Design review of a minibinder against a bacterial lipocalin-like domain-containing protein

The binder covers a largely hydrophobic surface of this bacterial lipocalin-like domain-containing protein, where strands bearing aromatic side chains are bordered by loops. All structures and binding effects here are computed, and would have to be confirmed by experiment.

Target sequence: MSTKKLDQTLLGKWKVIGCQLNGVWLPAPIFEHFIYSFPDTNNFRLDWSELTFPQYVGGFPKSESGKIKIKKGSNQIDLIPSSGPFQGKTFKGIYELDHDILKANFGLPGKDRPCQFSAGQGQVYEIWQRL

Starting binder sequence: SAIFLIAYFIRFLKNNPDEVRRLVERYSDEARKLLREDFGGLTLEDVRDVISKIASIPEDDLREYFINAPRKDLSLIDFLFYFLPRAYELENR

Predicted complex (target, then binder):
């Protein structure tokens, strides 16, 4: 069960303002329309429905959803997507919340939980801003 | 994570190599401009090569490819993710 403090401060919507994958910072156009929503303490939604590219090619979803797990008394966070190429796979991560900025670094499925806020090989590091 | 969308995009690239090649060649001037401006050190030939490489990967191996992809491949995939919407906009005007 997630801690009450973190669960309540996580609720709502967050804009992705930075993304580093495998040591490479991604250009803003890739993630600038990404919105995380946490409607409750056990679920996430990442929405990219404002990207025009999916409209042209078909077959792209407009969002991804899944479960979150936060270990009480720690900085650990897991994401488990409910659909897509990583359905049912665990992204083991760490997070740090400072006011309205959240830093999160995840190992891709099969990789260890990160110990720092930067993406090495097999990791994704994201920075979110509360909306 | 952007990873979720990028994974869907790699599957798209694998399954639609002829369409992606067509857009890259038809709008090659725009592709070269973008490569010079935002993806220094990458060439149009690199783009052609990564399209063929991804198309050759069996469906069941795509996840492992993405997890272990070389940085150059990831940069080329990022280029395509950035370029293709522009190509579609030009084509549909």
């Amino acid at each position: 069960m997630s801690t009450k403090k973190l669960d309540q401060t996580l609720l709502g919507k967050w804009k992705v303002i930075g993304c580093q994958l495998n040591g490479v910072w991604l250009p803003a156009p890739i993630f600038e329309h990404f919105i995380y929503s946490f409607p409750d303490t056990n679920n996430f939604r990442l929405d990219w429905s404002e990207l025009t590219f999916p409209q042209y090619v078909g077959g792209f979803p407009k969002s991804e959803s899944g479960k979150i797990k936060i270990k009480k008394g720690s900085n650990q966070i897991d994401l488990i997507p409910s659909s897509g190429p990583f359905q049912g796979k665990t992204f083991k991560g760490i997070y740090e919340l400072d006011h309205d900025i959240l830093k999160a670094n995840f190992g891709l499925p099969g990789k260890d939980r990160p110990c720092q806020f930067s993406a090495g090989q097999g990791q994704v590091y994201e920075i979110w801003q509360r909306l | 994570s952007a990873i979720f969308l990028i994974a869907y995009f790699i599957r798209f690239l694998k399954n639609n190599p002829d369409e992606v090649r067509r857009l890259v060649e038809r709008y090659s001037d725009e592709a070269r401009k973008l490569l010079r401006e935002d993806f220094g050190g990458l060439t149009l030939e690199d783009v052609r090569d990564v399209i063929s490489k991804i198309a050759s990967i069996p469906e069941d191996d795509l996840r492992e490819y993405f997890i272990n992809a070389p940085r150059k491949d990831l940069s080329l995939i990022d280029f395509l993710f950035y370029f293709l919407p522009r190509a579609y906009e030009l084509e549909n005007r």

The 93-residue binder lays its first helix against target Phe34, Trp48 and Phe91. Helix 5 meets target Phe86 and Leu108, while helix 6 runs along the loops carrying target Ile30 and Phe53. Each candidate is built on the reference, the best design so far, and compared with it.

If I3S+F66L is engineered into the starting binder, the target is predicted to find it a far tighter partner. Binder Ile3 rests against target Leu21, Phe86, Phe91, Leu108 and Val124, a patch that serine only grazes. In helix 5, Leu66 keeps target Phe86, gives up Leu21 and adds a backbone hydrogen bond to Asn22. Smaller side chains may let the binder settle differently, though this pair does not separate their effects. The candidate becomes the reference.

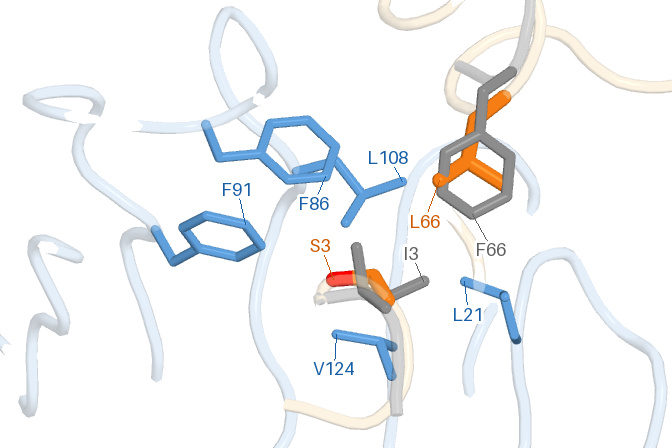
I3S+F66L beside target Leu21, Phe86, Phe91 and Leu108, with old side chains gray, new ones orange and target residues blue. The close-ups each come from a single predicted structure, whose polar contacts are dashed; the text counts only contacts that most of the models share.

Applied to the reference, L5A+F81R is predicted to be highly detrimental to binding. Binder Leu5 normally sits among target Phe34, Trp48, Leu51 and Phe60, and binder Phe81 covers target Ile30, Leu51 and Phe53. The candidate cannot be placed reliably. Trimming one hydrophobic side chain and charging the other plausibly undermines both patches.

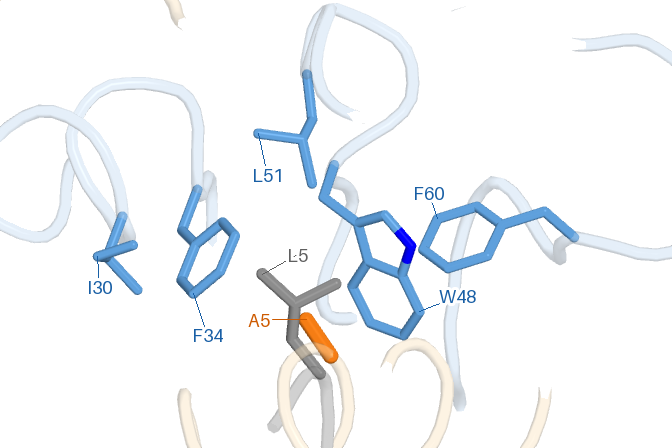
L5A among target Ile30, Phe34, Trp48, Leu51 and Phe60.

Set against the reference, the Y82V variant binds tighter in the model. In helix 6, Tyr82 touches target Pro29, whereas valine meets both Pro27 and Pro29, although binder Leu74 loses target Asn22. A compact, branched side chain seems to fit these proline rings better. Y82V is carried forward.

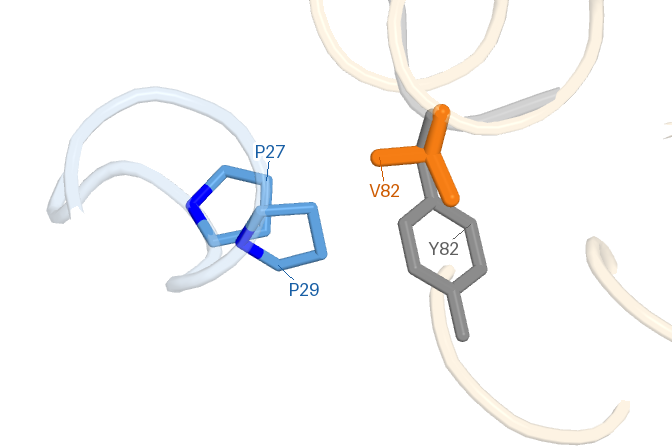
Y82V beside target Pro27 and Pro29.

The computed verdict on A69H+S75I+V82L is sharply reduced binding. In the reference, the backbone of binder loop residue Ala69 bonds to target Gln121, binder Ser75 skims target Val24, and binder Val82 rests on the prolines. No dependable bound structure emerges. All three replacements are larger, so crowding is possible, but none can be singled out.

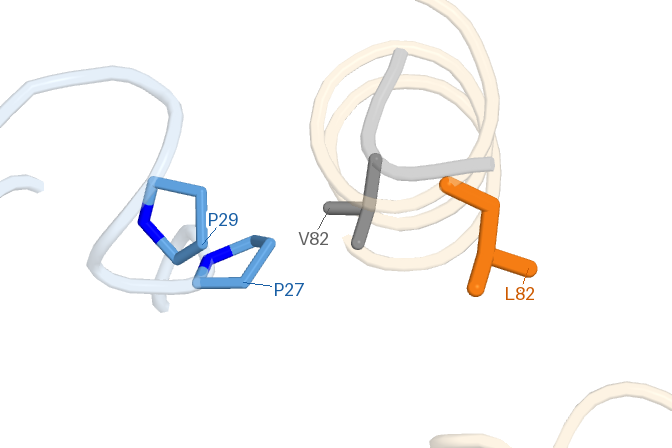
V82L near target Pro27 and Pro29, with the variant laid onto the earlier design's pose.

Introduced into the reference, E89L produces essentially no net change in predicted binding. Glu89, late in helix 6, only brushes target Tyr56, and leucine finds no lasting partner, suggesting a peripheral position. Binder Ile67 picks up target Phe86, but the reference stands.

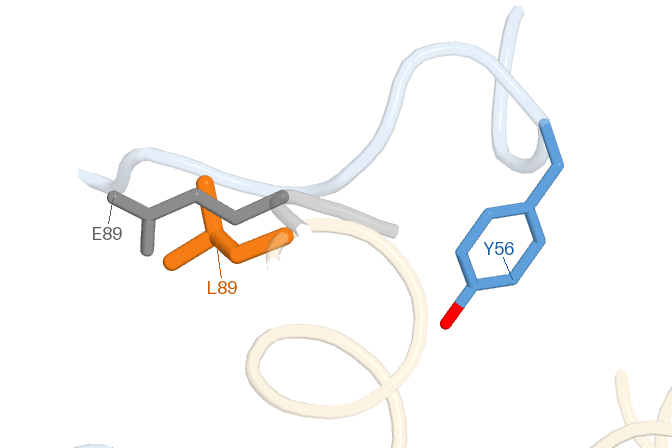
E89L near target Tyr56.

The I6F+L74F variant is expected to lose a great deal of affinity. In helix 1, Phe6 extends the existing contact with target Leu26 to Leu21 and Ile30. In helix 6, Phe74 keeps target Leu21 and trades Val24 for Asn22. Binder Leu5 meanwhile loses target Leu51. Two rings converging on target Leu21 may be more than this region accommodates.

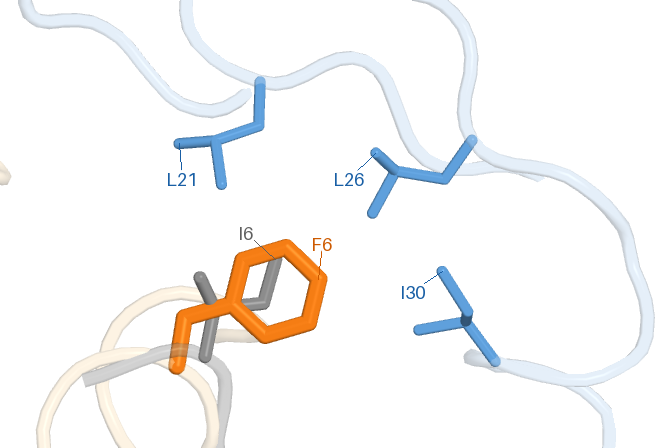
I6F beside target Leu21, Leu26 and Ile30.

With S1P+S3I+A69P built in, the target is predicted to find the binder a looser partner. Binder Pro1 reaches target Leu79 and Phe106 but lacks serine's backbone hydrogen bond to Tyr36, while binder Ile3 refills its hydrophobic patch. Binder Pro69 and Ile67 lose the backbone bonds to target Gln121, and binder Leu66 its bond to target Asn22. Proline restricts the backbone and, within a chain, has no amide hydrogen, which may explain losses that a new bond from binder Asn68 to target Gln121 does not offset.

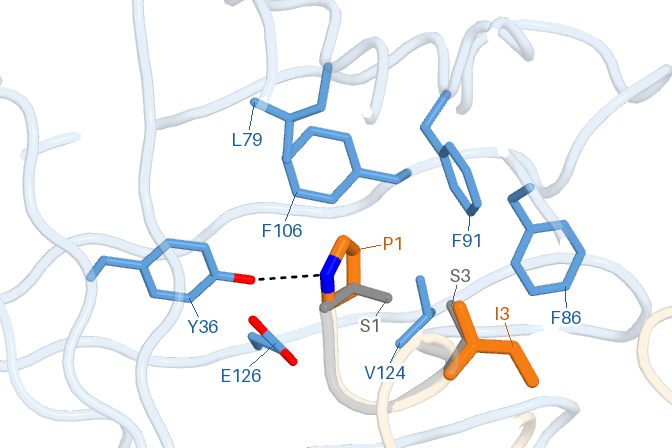
S1P+S3I near target Tyr36, Leu79, Phe86, Phe91 and Phe106.

A2L is predicted to be detrimental to binding. At the start of helix 1, leucine retains alanine's contact with target Phe34 and backbone bond to Glu126, and adds Cys19, Leu26, Ile30 and Phe31. These richer contacts do not explain the decline.

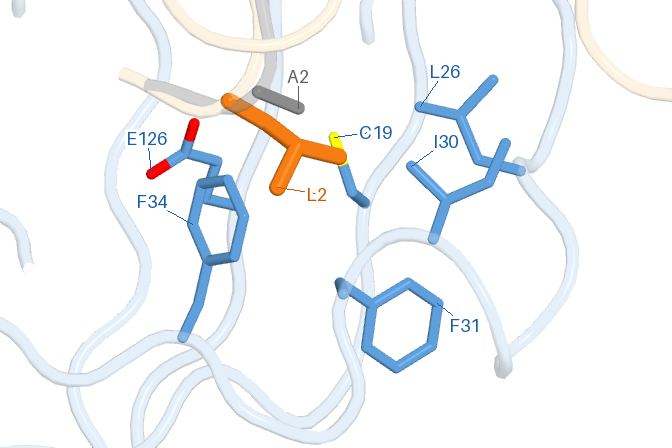
A2L among target Cys19, Leu26, Ile30, Phe31, Phe34 and Glu126.

Compared with the reference, R63L+L66P is modelled to bind far more weakly. Binder Leu63 removes a positive charge near target Lys89, keeps Phe86 and reaches Asn22 and Leu108. Binder Pro66, however, holds neither of leucine's partners, target Asn22 and Phe86, and neighbouring Ile67 leaves target Leu108 and Lys111. Proline may distort helix 5, masking any benefit from relieving the charge repulsion.

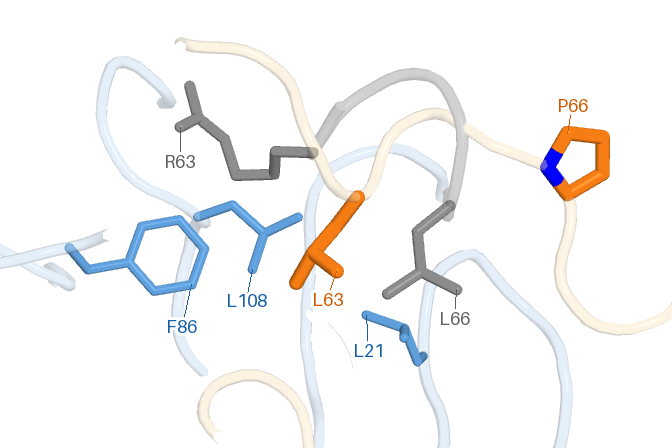
R63L+L66P near target Leu21, Phe86 and Leu108, with the old binder laid onto the new pose.

The verdict on F4K+F81Y is greatly reduced predicted binding. Binder Phe4 occupies a pocket lined by target Phe44, Trp48, Glu64, Pro81 and Phe91, while binder Phe81 lies on target Ile30 and Leu51. The candidate has no trustworthy placement. Burying a charge or a hydroxyl on these mostly nonpolar surfaces could be costly, and either substitution may contribute.

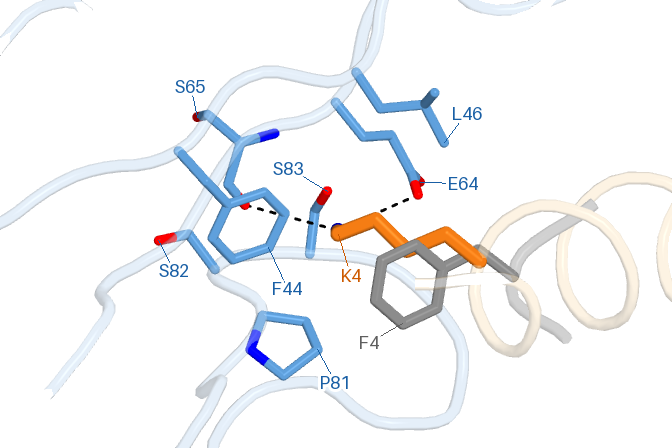
F4K near target Phe44, Leu46, Glu64 and Pro81.

Introduced into the reference, I67A+A69H+P85W produces a loss in computed binding. Binder Ala67 gives up target Lys111 but gains a backbone bond to Gly122, and binder His69 adds a hydrogen bond to target Asn22. In helix 6, Trp85 spreads beyond target Phe53 to Pro29, Leu51 and Thr52, while binder Val82 loses target Pro27. The new interactions may come at the expense of the existing fit, though the cause is unresolved.

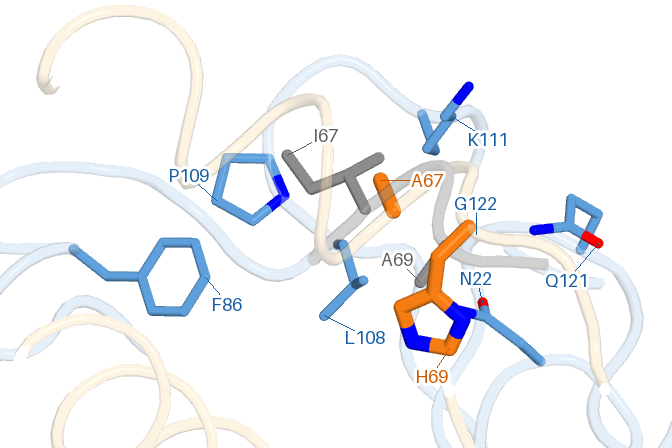
I67A+A69H beside target Asn22, Leu108, Lys111, Gln121 and Gly122.

The R11L+L66N variant loses much of its predicted affinity. Binder Arg11, in helix 1, has only a glancing contact with target Pro85, whereas binder Leu66 engages target Phe86 and Asn22. A polar amide would suit that phenyl ring poorly, but with paired substitutions and no reliable bound arrangement, this remains an inference.

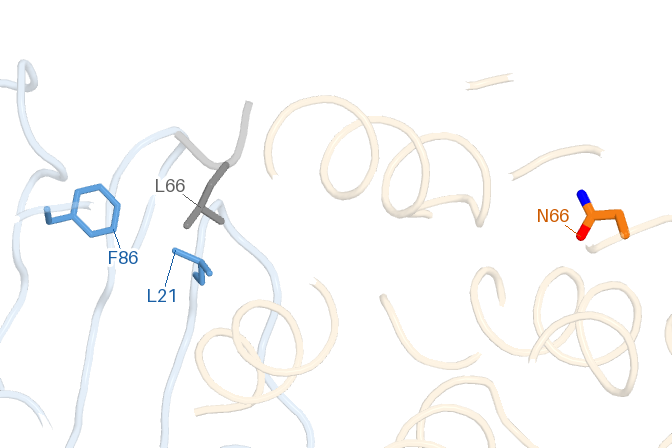
L66N near target Leu21 and Phe86, with the variant laid onto the earlier design's pose.

If D78L+Y88Q is engineered in, the target is expected to find the binder a roughly unchanged partner. In helix 6, Leu78 adds target Leu26 to aspartate's contacts with Pro27 and Ile30. Binder Gln88 keeps target Tyr56 but loses tyrosine's reach to Phe53 and Val57. The effects may cancel or both be small, and neither substitution is kept.

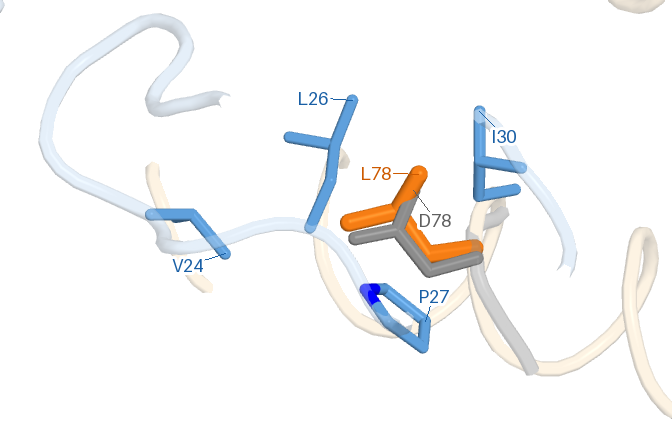
D78L beside target Val24, Leu26, Pro27 and Ile30.

Applied to the reference, I6V+L74I+D78S is predicted to be beneficial for binding. Binder position 6 shifts from target Leu26 to Leu21, binder Ile74 adds target Asn22 to Leu21 and Val24, and binder Ser78 keeps target Pro27 while releasing Ile30. Binder Asn68 also gains a backbone bond to target Gln121. Less bulk and charge may ease the fit against this loop. All three substitutions pass together into the new reference.

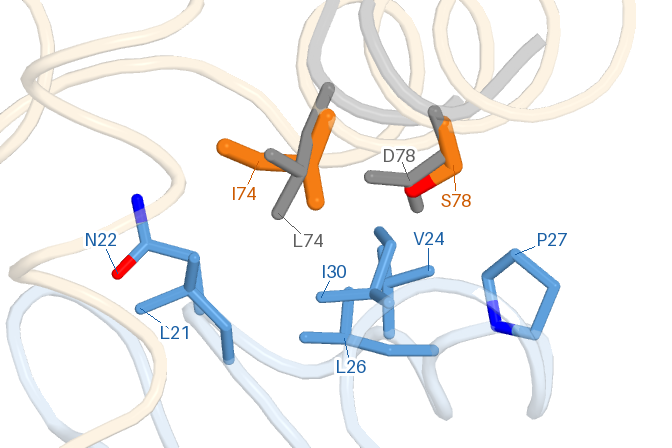
L74I+D78S along target Leu21, Asn22, Val24, Pro27 and Ile30.

The modelled verdict on F4V+Y88K is about unchanged binding. Binder Val4 leaves most of the phenylalanine's pocket and touches target Phe34, Trp48 and Pro85, and binder Tyr8 loses its hydrogen bond to target Glu64. Binder Lys88 keeps target Tyr56 but not Gln55, while binder Leu84 gains a backbone bond to that tyrosine. The contacts do not readily explain this tolerance, and the reference stays.

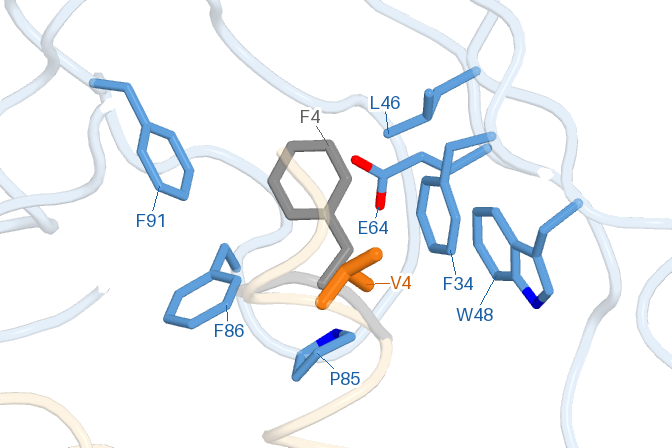
F4V among target Phe34, Trp48, Glu64, Pro85 and Phe91.

Introduced alone, S3I produces no appreciable change in predicted binding. Isoleucine presses against target Leu21, Phe86, Phe91 and Leu108, which serine scarcely reaches, but binder Val6 loses target Leu21 and binder Leu66 loses target Phe86. This even trade hints that F66L mattered more in the first candidate, although the background has since changed. Ser3 is retained.

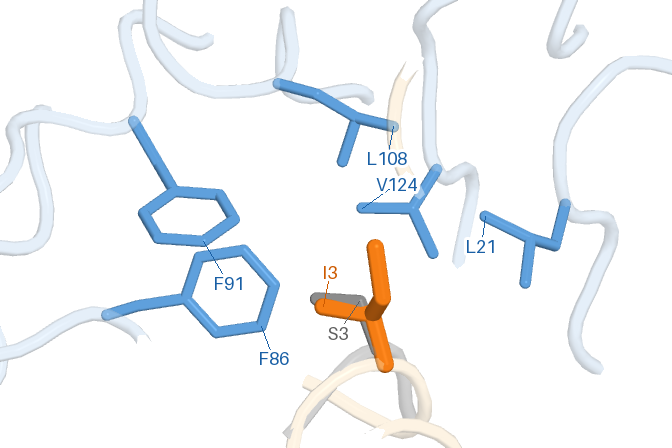
S3I beside target Leu21, Phe86, Phe91, Leu108 and Val124.

The best design overall carries I3S+I6V+F66L+L74I+D78S+Y82V. It is predicted to bind far better than the start, with a confidently modelled interface.

Final binder sequence: SASFLVAYFIRFLKNNPDEVRRLVERYSDEARKLLREDFGGLTLEDVRDVISKIASIPEDDLREYLINAPRKDISLISFLFVFLPRAYELENR

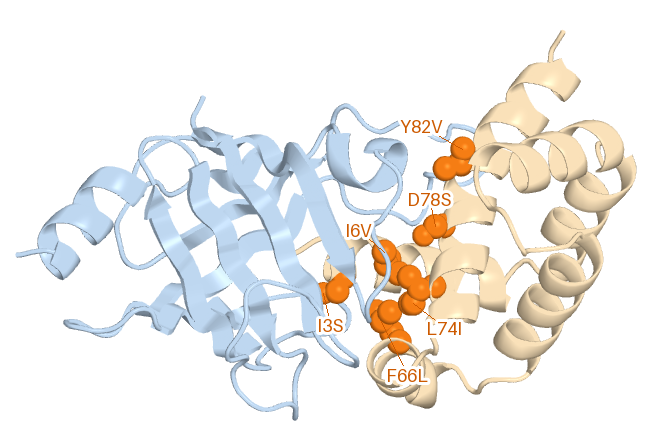
The final complex, with the target pale blue, the binder pale orange and side chains that differ from the start as orange spheres.

The predictions favor a hydrophobic face on helix 1, with Phe4, Leu5 and Tyr8 around target Trp48 and a small alanine at position 2. Binder position 3 accepts serine or isoleucine, and position 4 tolerates valine, at least alongside Y88K. In helix 5 and the following loop, they favor Leu66 against target Phe86, Ile67 against target Leu108, and Ala69, with the backbone free to bond to target Asn22 and Gln121.

Along the target stretch from Leu21 to Ile30, the preferred binder side chains are compact: Val82, and Val6, Ile74 and Ser78 as a set, with Phe81 supplying aromatic cover. Binder positions 88 and 89 appear permissive. The things to avoid, mostly inferred from combined substitutions, are proline at binder position 66 or 69, a polar residue at 66, a shortened side chain at 5, positive charge at 4 or 81, and extra bulk at 2, 6 or 74. On this surface, predicted binding seems to depend more on fit than on touching more of the target.